Interviewer: The target is a DsbA family protein from Streptomyces: MSDSSPVRTDALVLDVWCELQCPDCRGALDDVRALRARYGDRLEPRLRHFPLEKHKHAFAAAQAAEEALEQGQGWAYVEAVLERVEELDRRGEPFLVEVARELGLDAEEFDTALIDGRHILTVDADQAEGKAIGVTGTPTYVVGGERLCGGKSQEGLRERIEGIVDRLLADGTA

The starting design is an 80-residue minibinder: GEEELDRELTNPSELDKGILLFFARRGLYEDFQEMLKRRLEKRGATVEQKVKFYQSAYDAIPDEYPEMKEIALEFLRAAQ

Here is the predicted structure of the unmutated complex.
């Protein structure tokens, strides 16, 4: 606890509404990486699933990301899949399992989780909540109650997020 | 063990009922068919275990979702 910087002990949560067949979400990964480097443990990026109905494999990929999160490598998994999103488009679920294996995840448990639909209800609940708060596309960021829609260009969006985070941390609001 | 595995193959859990409703509400019948097939293939189910699983799924699906019940019934028929 810092007595000269009254930033609260709770991390400020940045919800990142993301979808693994959405190429624009690659930019969200760059933003998350930069924001982690800038704010450290004062900002916690949190993956929120918003599979777009037009993308055949997005719902399965969200389940895969949730299993990877449970195994402790969620963001690394999301990065690996989005970097090769064209392979996800072409190969579907076999690609998702292959990425898990490449990252050293428990591939048998991973495969079982996908087959059993272990994370279906979690992903469905995220999607429903996203719709309820006005998420209409990915990436979308939510921090301090403010919703920022991403899109084809990520320019300026990170700076806007930083401005909000800086204000909240300066005000002592987390 | 074998008793725990057999139980898992024949009796959907509360989570499994929620998953059944998820597929039914969204009309995702092809995805449901694929899930049924893959669950049993992954576990290497015997004919008897397949019959028990599909019967349990059929019994668990509410009457309000006849298309889903028919899918379970078709798999039950094919397994026998």
């Amino acid at each position: 606890m810092s007595d000269s910087s009254p930033v609260r002990t709770d991390a400020l949560v940045l919800d990142v509404w993301c979808e693994l067949q959405c190429p624009d979400c690659r930019g969200a990964l760059d933003d998350v990486r930069a924001l982690r480097a800038r704010y450290g443990d004062r900002l916690e990026p949190r993956l929120r699933h918003f599979p777009l109905e037009k993308h055949k494999h997005a719902f399965a990929a969200a389940q895969a990301a949730e299993e990877a999160l449970e195994q402790g490598q969620g963001w690394a998994y999301v990065e690996a899949v989005l970097e090769r999103v064209e392979e996800l488009d072409r190969r579907g679920e076999p690609f998702l399992v292959e990425v898990a294996r490449e990252l050293g995840l428990d591939a048998e448990e991973f495969d079982t989780a996908l087959i059993d639909g272990r994370h279906i209800l979690t992903v469905d609940a995220d999607q429903a909540e996203g719709k309820a708060i006005g998420v209409t596309g990915t990436p979308t960021y939510v921090v301090g109650g403010e919703r920022l829609c991403g899109g084809k260009s990520q320019e300026g969006l990170r700076e806007r997020i930083e401005g909000i985070v800086d204000r909240l941390l300066a005000d002592g609001t987390a | 063990g074998e008793e725990e595995l057999d139980r898992e193959l024949t009796n959907p859990s509360e989570l499994d009922k929620g998953i059944l409703l998820f597929f039914a509400r969204r009309g995702l019948y092809e995805d449901f068919q694929e899930m049924l097939k893959r669950r049993l293939e992954k576990r290497g189910a015997t004919v008897e275990q397949k019959v028990k699983f599909y019967q349990s799924a059929y019994d668990a699906i509410p009457d309000e979702y006849p298309e889903m019940k028919e899918i379970a019934l078709e798999f039950l028929r094919a397994a026998q």

Where do they meet?

Designer: On a mostly helical patch of the target. From binder helix 2, L15, I19, F22 and F23 cover a surface that includes target F59, I120 and L121, while R26 pairs with target D124. From helix 3, R38, R39, K42 and R43 meet the acidic target residues E93, D111 and D116. Every structure and effect discussed here is computed, not measured.

Interviewer: The first candidate makes G18I and R43Y. Binder G18 grazes target L121, and R43 forms a salt bridge with target D116. Is it predicted to bind more strongly?

Designer: No, it appears to bind far more weakly, and it has no reliable placement on the target. Tyrosine gives up the charge pairing, and isoleucine may crowd the space beside L121. Either could be responsible, and the starting design remains our reference.

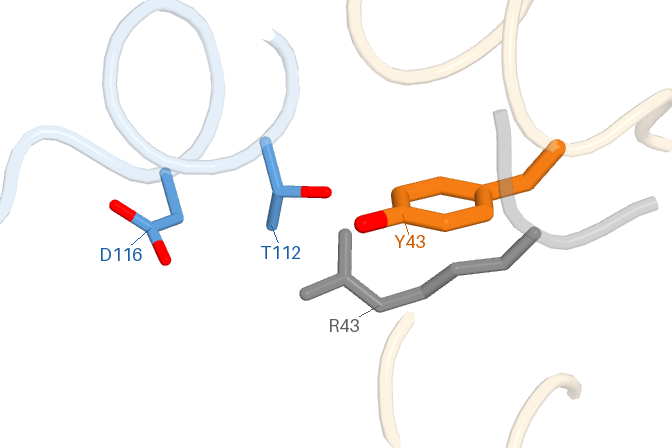
R43Y near target T112 and D116, with the old side chain gray, the new one orange and target residues blue. Only one of the repeated predictions is pictured each time, with dashes for its possible hydrogen bonds; some don't hold up in repeat predictions, and the text doesn't count them.

Interviewer: Binder R25 has no lasting target contact, while R38 pairs with target E93. Will the target be bound less tightly after R25E and R38K?

Designer: No, more tightly, by the prediction, so this becomes the reference. E25 also stays off the target, and K38 just brushes target I115, without the salt bridge. These contacts don't explain the gain.

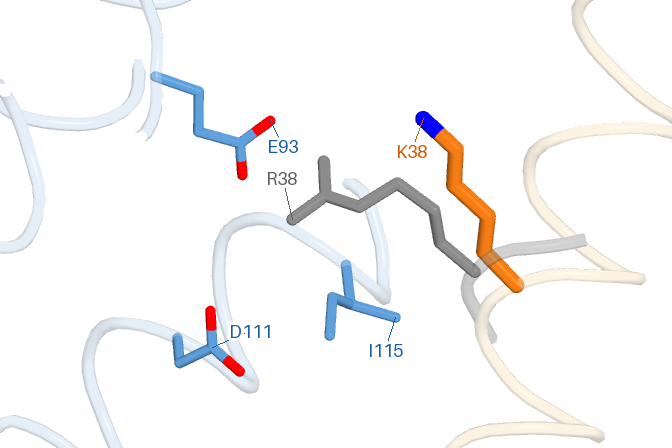
R38K with target E93, D111 and I115.

Interviewer: What's the binding outcome of L15Q with A57V? Binder L15 rests against target R118 and L121, and A57, in helix 4, has no steady partner on the target.

Designer: A predicted improvement, and both substitutions carry forward. Q15 hydrogen-bonds to the backbone of R118. Binder K38 now pairs with target E93 and lies against I115, although binder R39 leaves I115 and E8 approaches the like-charged target D116. Glutamine's amide may suit an exposed backbone better than leucine does, but its effect can't be separated from that of V57, which makes no steady contact.

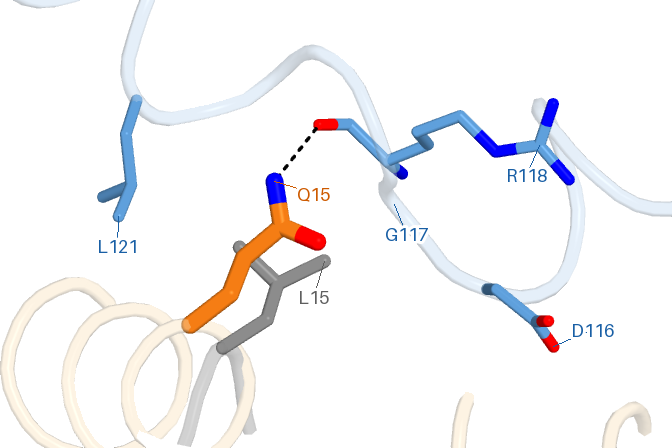
L15Q with target D116, G117, R118 and L121.

Interviewer: Next come I19F and F23L. Binder I19 skims target D116, G117, I120 and L121, and F23 sits on I120. Is this candidate predicted to bind more strongly?

Designer: No, much more weakly, so the reference stands. The binder docks differently, with F19 against target L121, D124 and A125, and L23 losing steady contact. Moving the aromatic bulk one helical turn probably spoils the fit around I120.

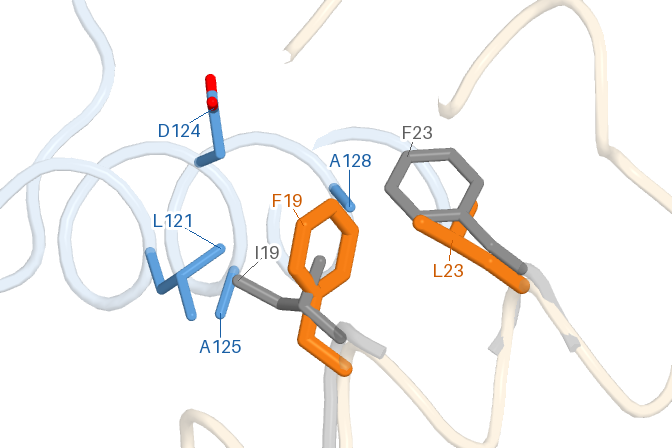
I19F and F23L with target L121, D124, A125 and A128, the old binder overlaid on the new pose.

Interviewer: Binder Q15 bonds to the target R118 backbone, and F22 spans target F59, I120 and D124. Will the target be bound less tightly after Q15L and F22V?

Designer: Yes, far less tightly in the prediction, and neither is kept. L15 touches target L121 but cannot make that hydrogen bond. V22 keeps I120 and D124 but loses F59, which binder R26 now meets. Binder K38 and K42 also lose salt bridges to target E93 and E108. Valine may be too short to replace the ring.

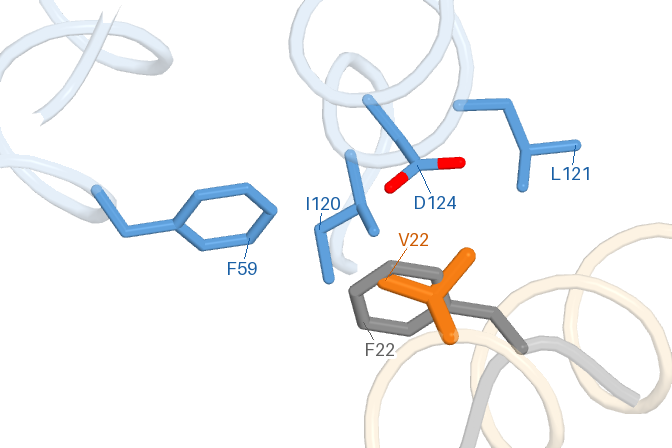
F22V with target F59, I120, L121 and D124.

Interviewer: What's the outcome of Q15E, K38E and R39E together?

Designer: In the reference, Q15 holds the target R118 backbone, K38 meets target E93 and I115, and R39 grips both the side chain and backbone of target D116. The candidate shows a large reduction in predicted binding, with no dependable pose, and is dropped. Glutamates facing E93 and D116 would probably be repelled.

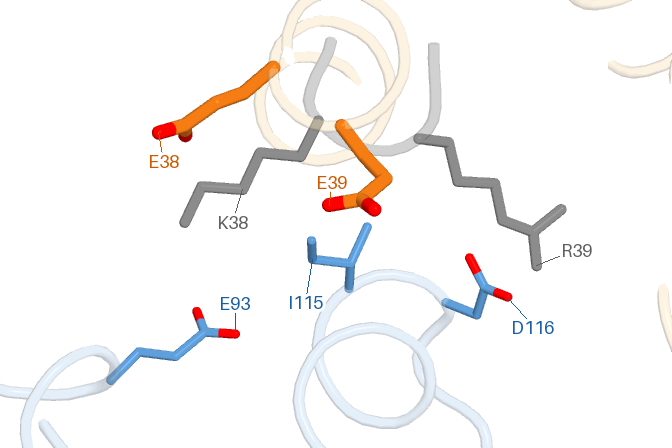
R39E and K38E with target E93, I115 and D116, the candidate overlaid on the earlier pose.

Interviewer: Q15D and I19H replace that same backbone partner and the isoleucine skimming target I120 and L121. Is stronger binding predicted?

Designer: No, it appears far weaker, so the reference is unchanged. The placement is too uncertain to read contacts from. Aspartate is shorter than glutamine and lacks its hydrogen-bond donor, while histidine brings polarity to a greasy surface. Both could contribute.

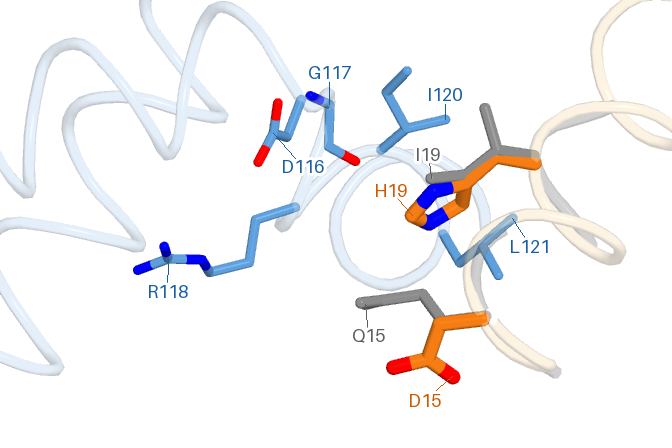
I19H and Q15D with target G117, R118, I120 and L121, the candidate overlaid on the earlier pose.

Interviewer: Binder F22 covers target F59 and I120, and R39 holds target D116. Will the target be bound less tightly after F22R and R39H?

Designer: Yes, the modelled binding is much weaker, no clear pose emerges, and the pair is discarded. Arginine would put a charge against hydrophobic side chains, and the shorter, mostly neutral histidine is unlikely to maintain the salt bridge.

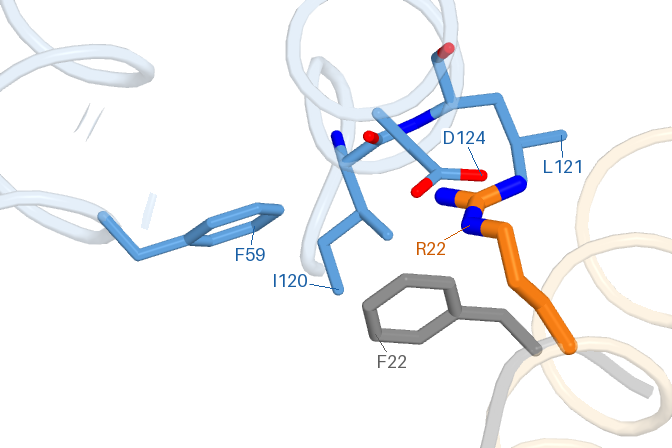
F22R with target F59, I120, L121 and D124, the candidate overlaid on the earlier pose.

Interviewer: L20F, Q33K and E48D fall in binder helices 2, 3 and 4, all at positions without steady target contact. What's the binding outcome?

Designer: A computed improvement, making this the new reference. The new side chains don't engage the target either, so contacts offer no explanation. Phenylalanine might adjust the binder's internal packing, and lysine might complement the acidic target from a distance, but no one substitution can be credited.

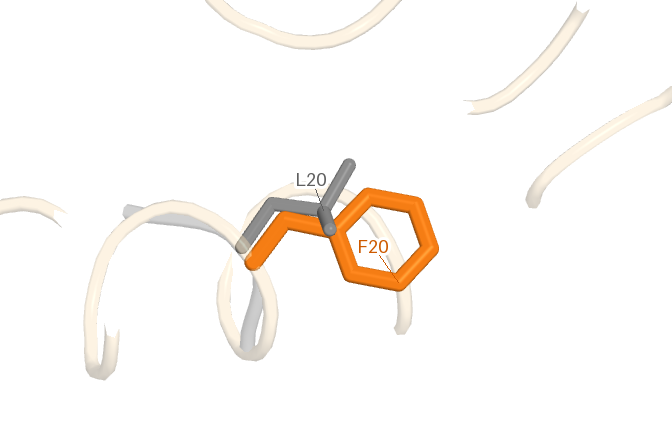
L20F, with no target residue close enough to be drawn.

Interviewer: Now F23W, L28A and K37E. Binder F23 leans on target I120, while L28, in a loop, and K37, in helix 3, have no regular target partner. Is this predicted to bind more strongly?

Designer: No, it appears to bind more weakly, and it is set aside. W23 still meets I120. Binder E8 is no longer close to target D116, but R39 loses its hydrogen bond to that residue's backbone. The larger ring may nudge the interface, or the other substitutions may alter its support.

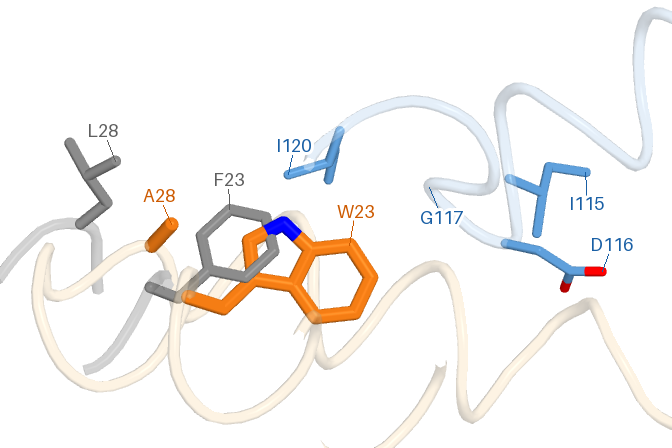
F23W and L28A with target I115, D116, G117 and I120.

Interviewer: Binder G18 lightly touches target L121, and in this reference I19 rests on it too. Will the target be bound less tightly after G18F and I19K?

Designer: Yes, predicted binding falls sharply, and the reference stays. The binder shifts: F18 lies on L121, while K19 meets target I120 and bonds to the backbones of I115 and D116. Binder L28 and E30 gain contacts, but Q15 and R39 lose their backbone hydrogen bonds, and D31 nears the like-charged target E93. The new contacts apparently don't repay the disruption.

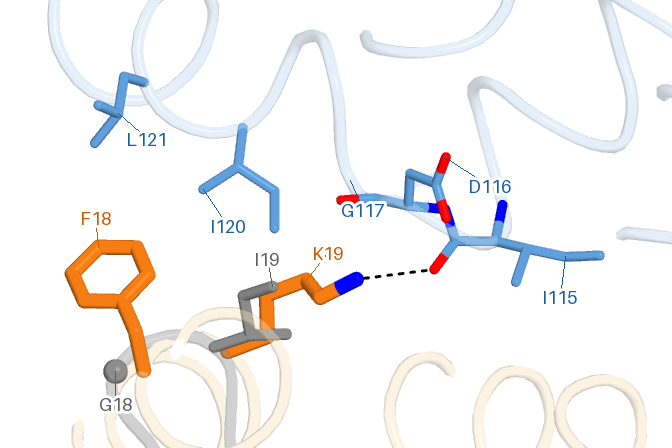
I19K and G18F with target I115, D116, I120 and L121, the old binder overlaid on the new pose.

Interviewer: E34K and K37E exchange charges on binder helix 3, where neither residue steadily touches the target. What's the outcome?

Designer: No meaningful shift in predicted binding, so the swap isn't adopted. Both positions remain out of contact and the net charge is unchanged, which probably explains the indifference.

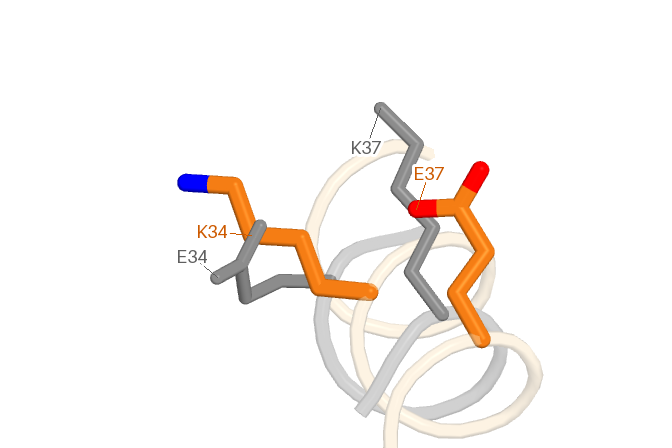
E34K and K37E, with no target residue near enough to show.

Interviewer: Is a candidate with I19M, F23P and K38Y predicted to bind more strongly?

Designer: Those replace the contacts of I19 with target L121, F23 with target I120, and K38 with target E93 and I115. It appears to bind far more weakly, lacks a credible pose, and isn't kept. Proline removes the aromatic ring and may distort helix 2, though losing the lysine's charge could also matter.

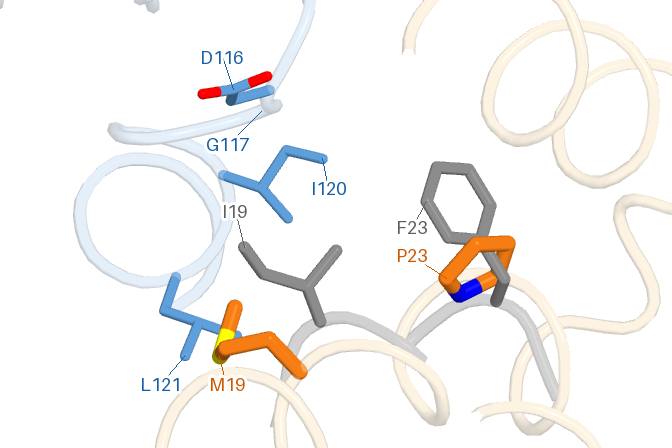
I19M and F23P with target D116, G117, I120 and L121, the candidate overlaid on the earlier pose.

Interviewer: Binder K42 pairs with target E108 and D111 and lies along T112 and I115, while F23 covers target I120. Will the target be bound less tightly after F23V and K42Y?

Designer: Yes, much less tightly, as modelled, and we keep the reference. No pose is trustworthy. Lysine seems well matched here, with a carbon chain for I115 and a charged tip for the acids. Tyrosine lacks that charge, and valine may also fall short of I120.

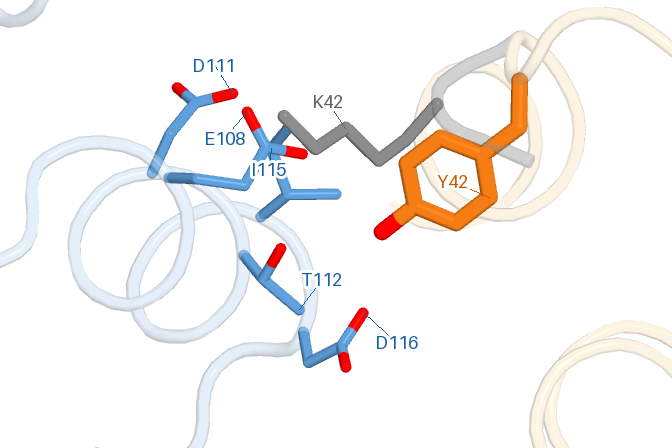
K42Y with target E108, D111, T112 and I115, the candidate overlaid on the earlier pose.

Interviewer: Binder R26 and R39 form salt bridges with target D124 and D116. What's the binding outcome of R26Y and R39Y?

Designer: No meaningful change is predicted, so the reference holds. The binder sits differently, with Y26 against target A132 and Y39 against target I120 and L121. Aromatic packing may compensate for the lost salt bridges, but that doesn't show the arginines are dispensable in the original arrangement.

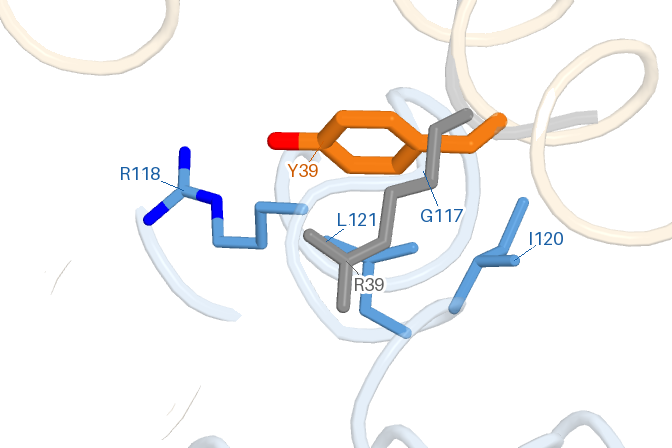
R39Y with target G117, R118, I120 and L121, the old binder overlaid on the new pose.

Interviewer: Q15E, I19V and K42M alter the binder's partners for target R118, L121, and the E108 and D111 pair, respectively. Is stronger binding predicted?

Designer: No, far weaker, with no settled placement, so none carries forward. Methionine resembles lysine in shape but cannot form salt bridges, glutamate lacks glutamine's donor, and valine offers less surface than isoleucine. Any of these might contribute.

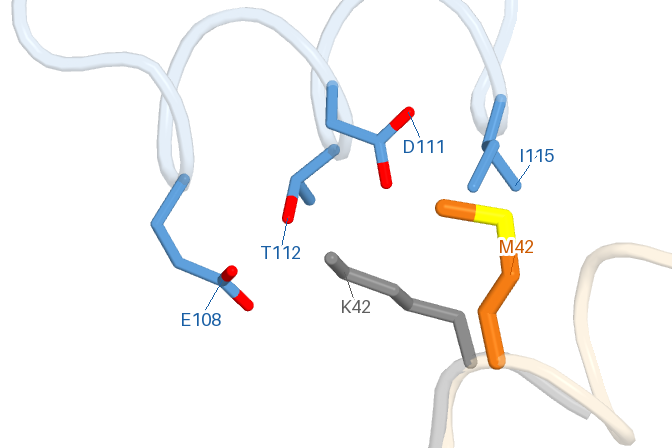
K42M with target E108, D111, T112 and I115, the candidate overlaid on the earlier pose.

Interviewer: With binder F22 on target F59, I120 and D124, and R39 on target D116, will the target be bound less tightly after F22T and R39F?

Designer: Yes, it is expected to be bound far less tightly. The pose is uncertain and the candidate is rejected. Since an aromatic at 39 is tolerated alongside R26Y, suspicion falls on the small threonine at 22, although nothing isolates it.

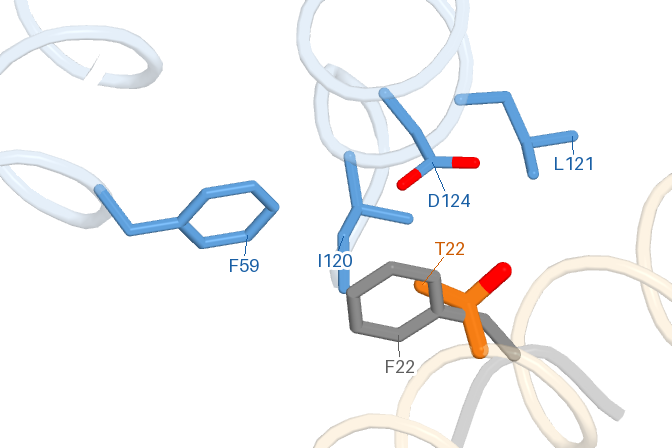
F22T with target F59, I120, L121 and D124.

Interviewer: What's the outcome of F22N and R43K, replacing that same ring and another arginine paired with target D116?

Designer: A large predicted reduction, without a convincing pose, so neither is retained. Lysine preserves the charge, though not arginine's geometry. Small, polar asparagine facing target F59 and I120 seems the likelier cause.

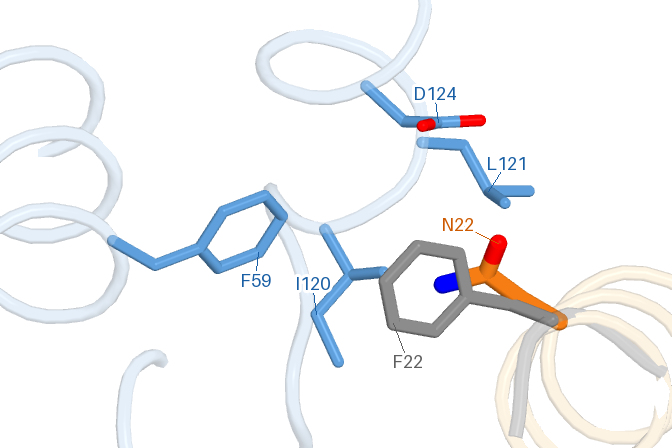
F22N with target F59, I120, L121 and D124, the candidate overlaid on the earlier pose.

Interviewer: Which design comes out best overall?

Designer: The one carrying L15Q, L20F, R25E, Q33K, R38K, E48D and A57V. It is predicted to bind far better than the start, with a confidently modelled interface. Its sequence is: GEEELDRELTNPSEQDKGIFLFFAERGLYEDFKEMLKKRLEKRGATVDQKVKFYQSVYDAIPDEYPEMKEIALEFLRAAQ

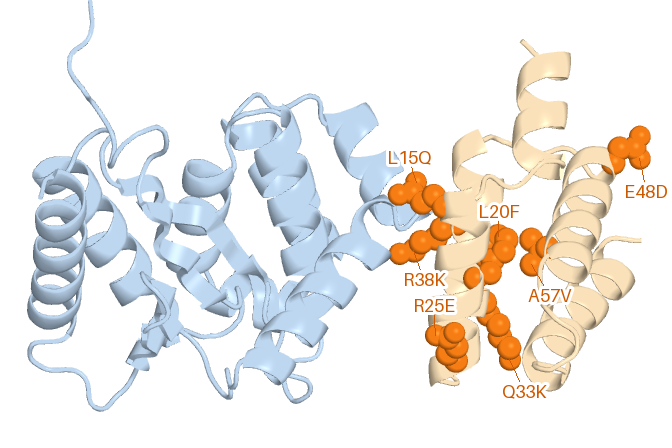
The whole final complex, with the target pale blue, the binder pale orange and side chains that differ from the start as orange spheres.

Interviewer: So what does this target want from a binder?

Designer: The predictions favor a hydrophobic face on helix 2, with I19 against target L121, F22 across target F59 and I120, and F23 on I120. At its edges, they favor glutamine at 15 for the target R118 backbone, with R26 pairing with target D124. On helix 3 they favor long, positive side chains: K38 for target E93, K42 for target E108 and D111, and R39 and R43 for target D116.

They disfavor candidates that put acids on that basic face, remove the charge at 42, replace either phenylalanine, add bulk at 18, or place polar or aromatic residues at 19. Because the substitutions come in groups, these preferences are inferences. Positions outside the interface deserve attention too, since every predicted gain includes at least one.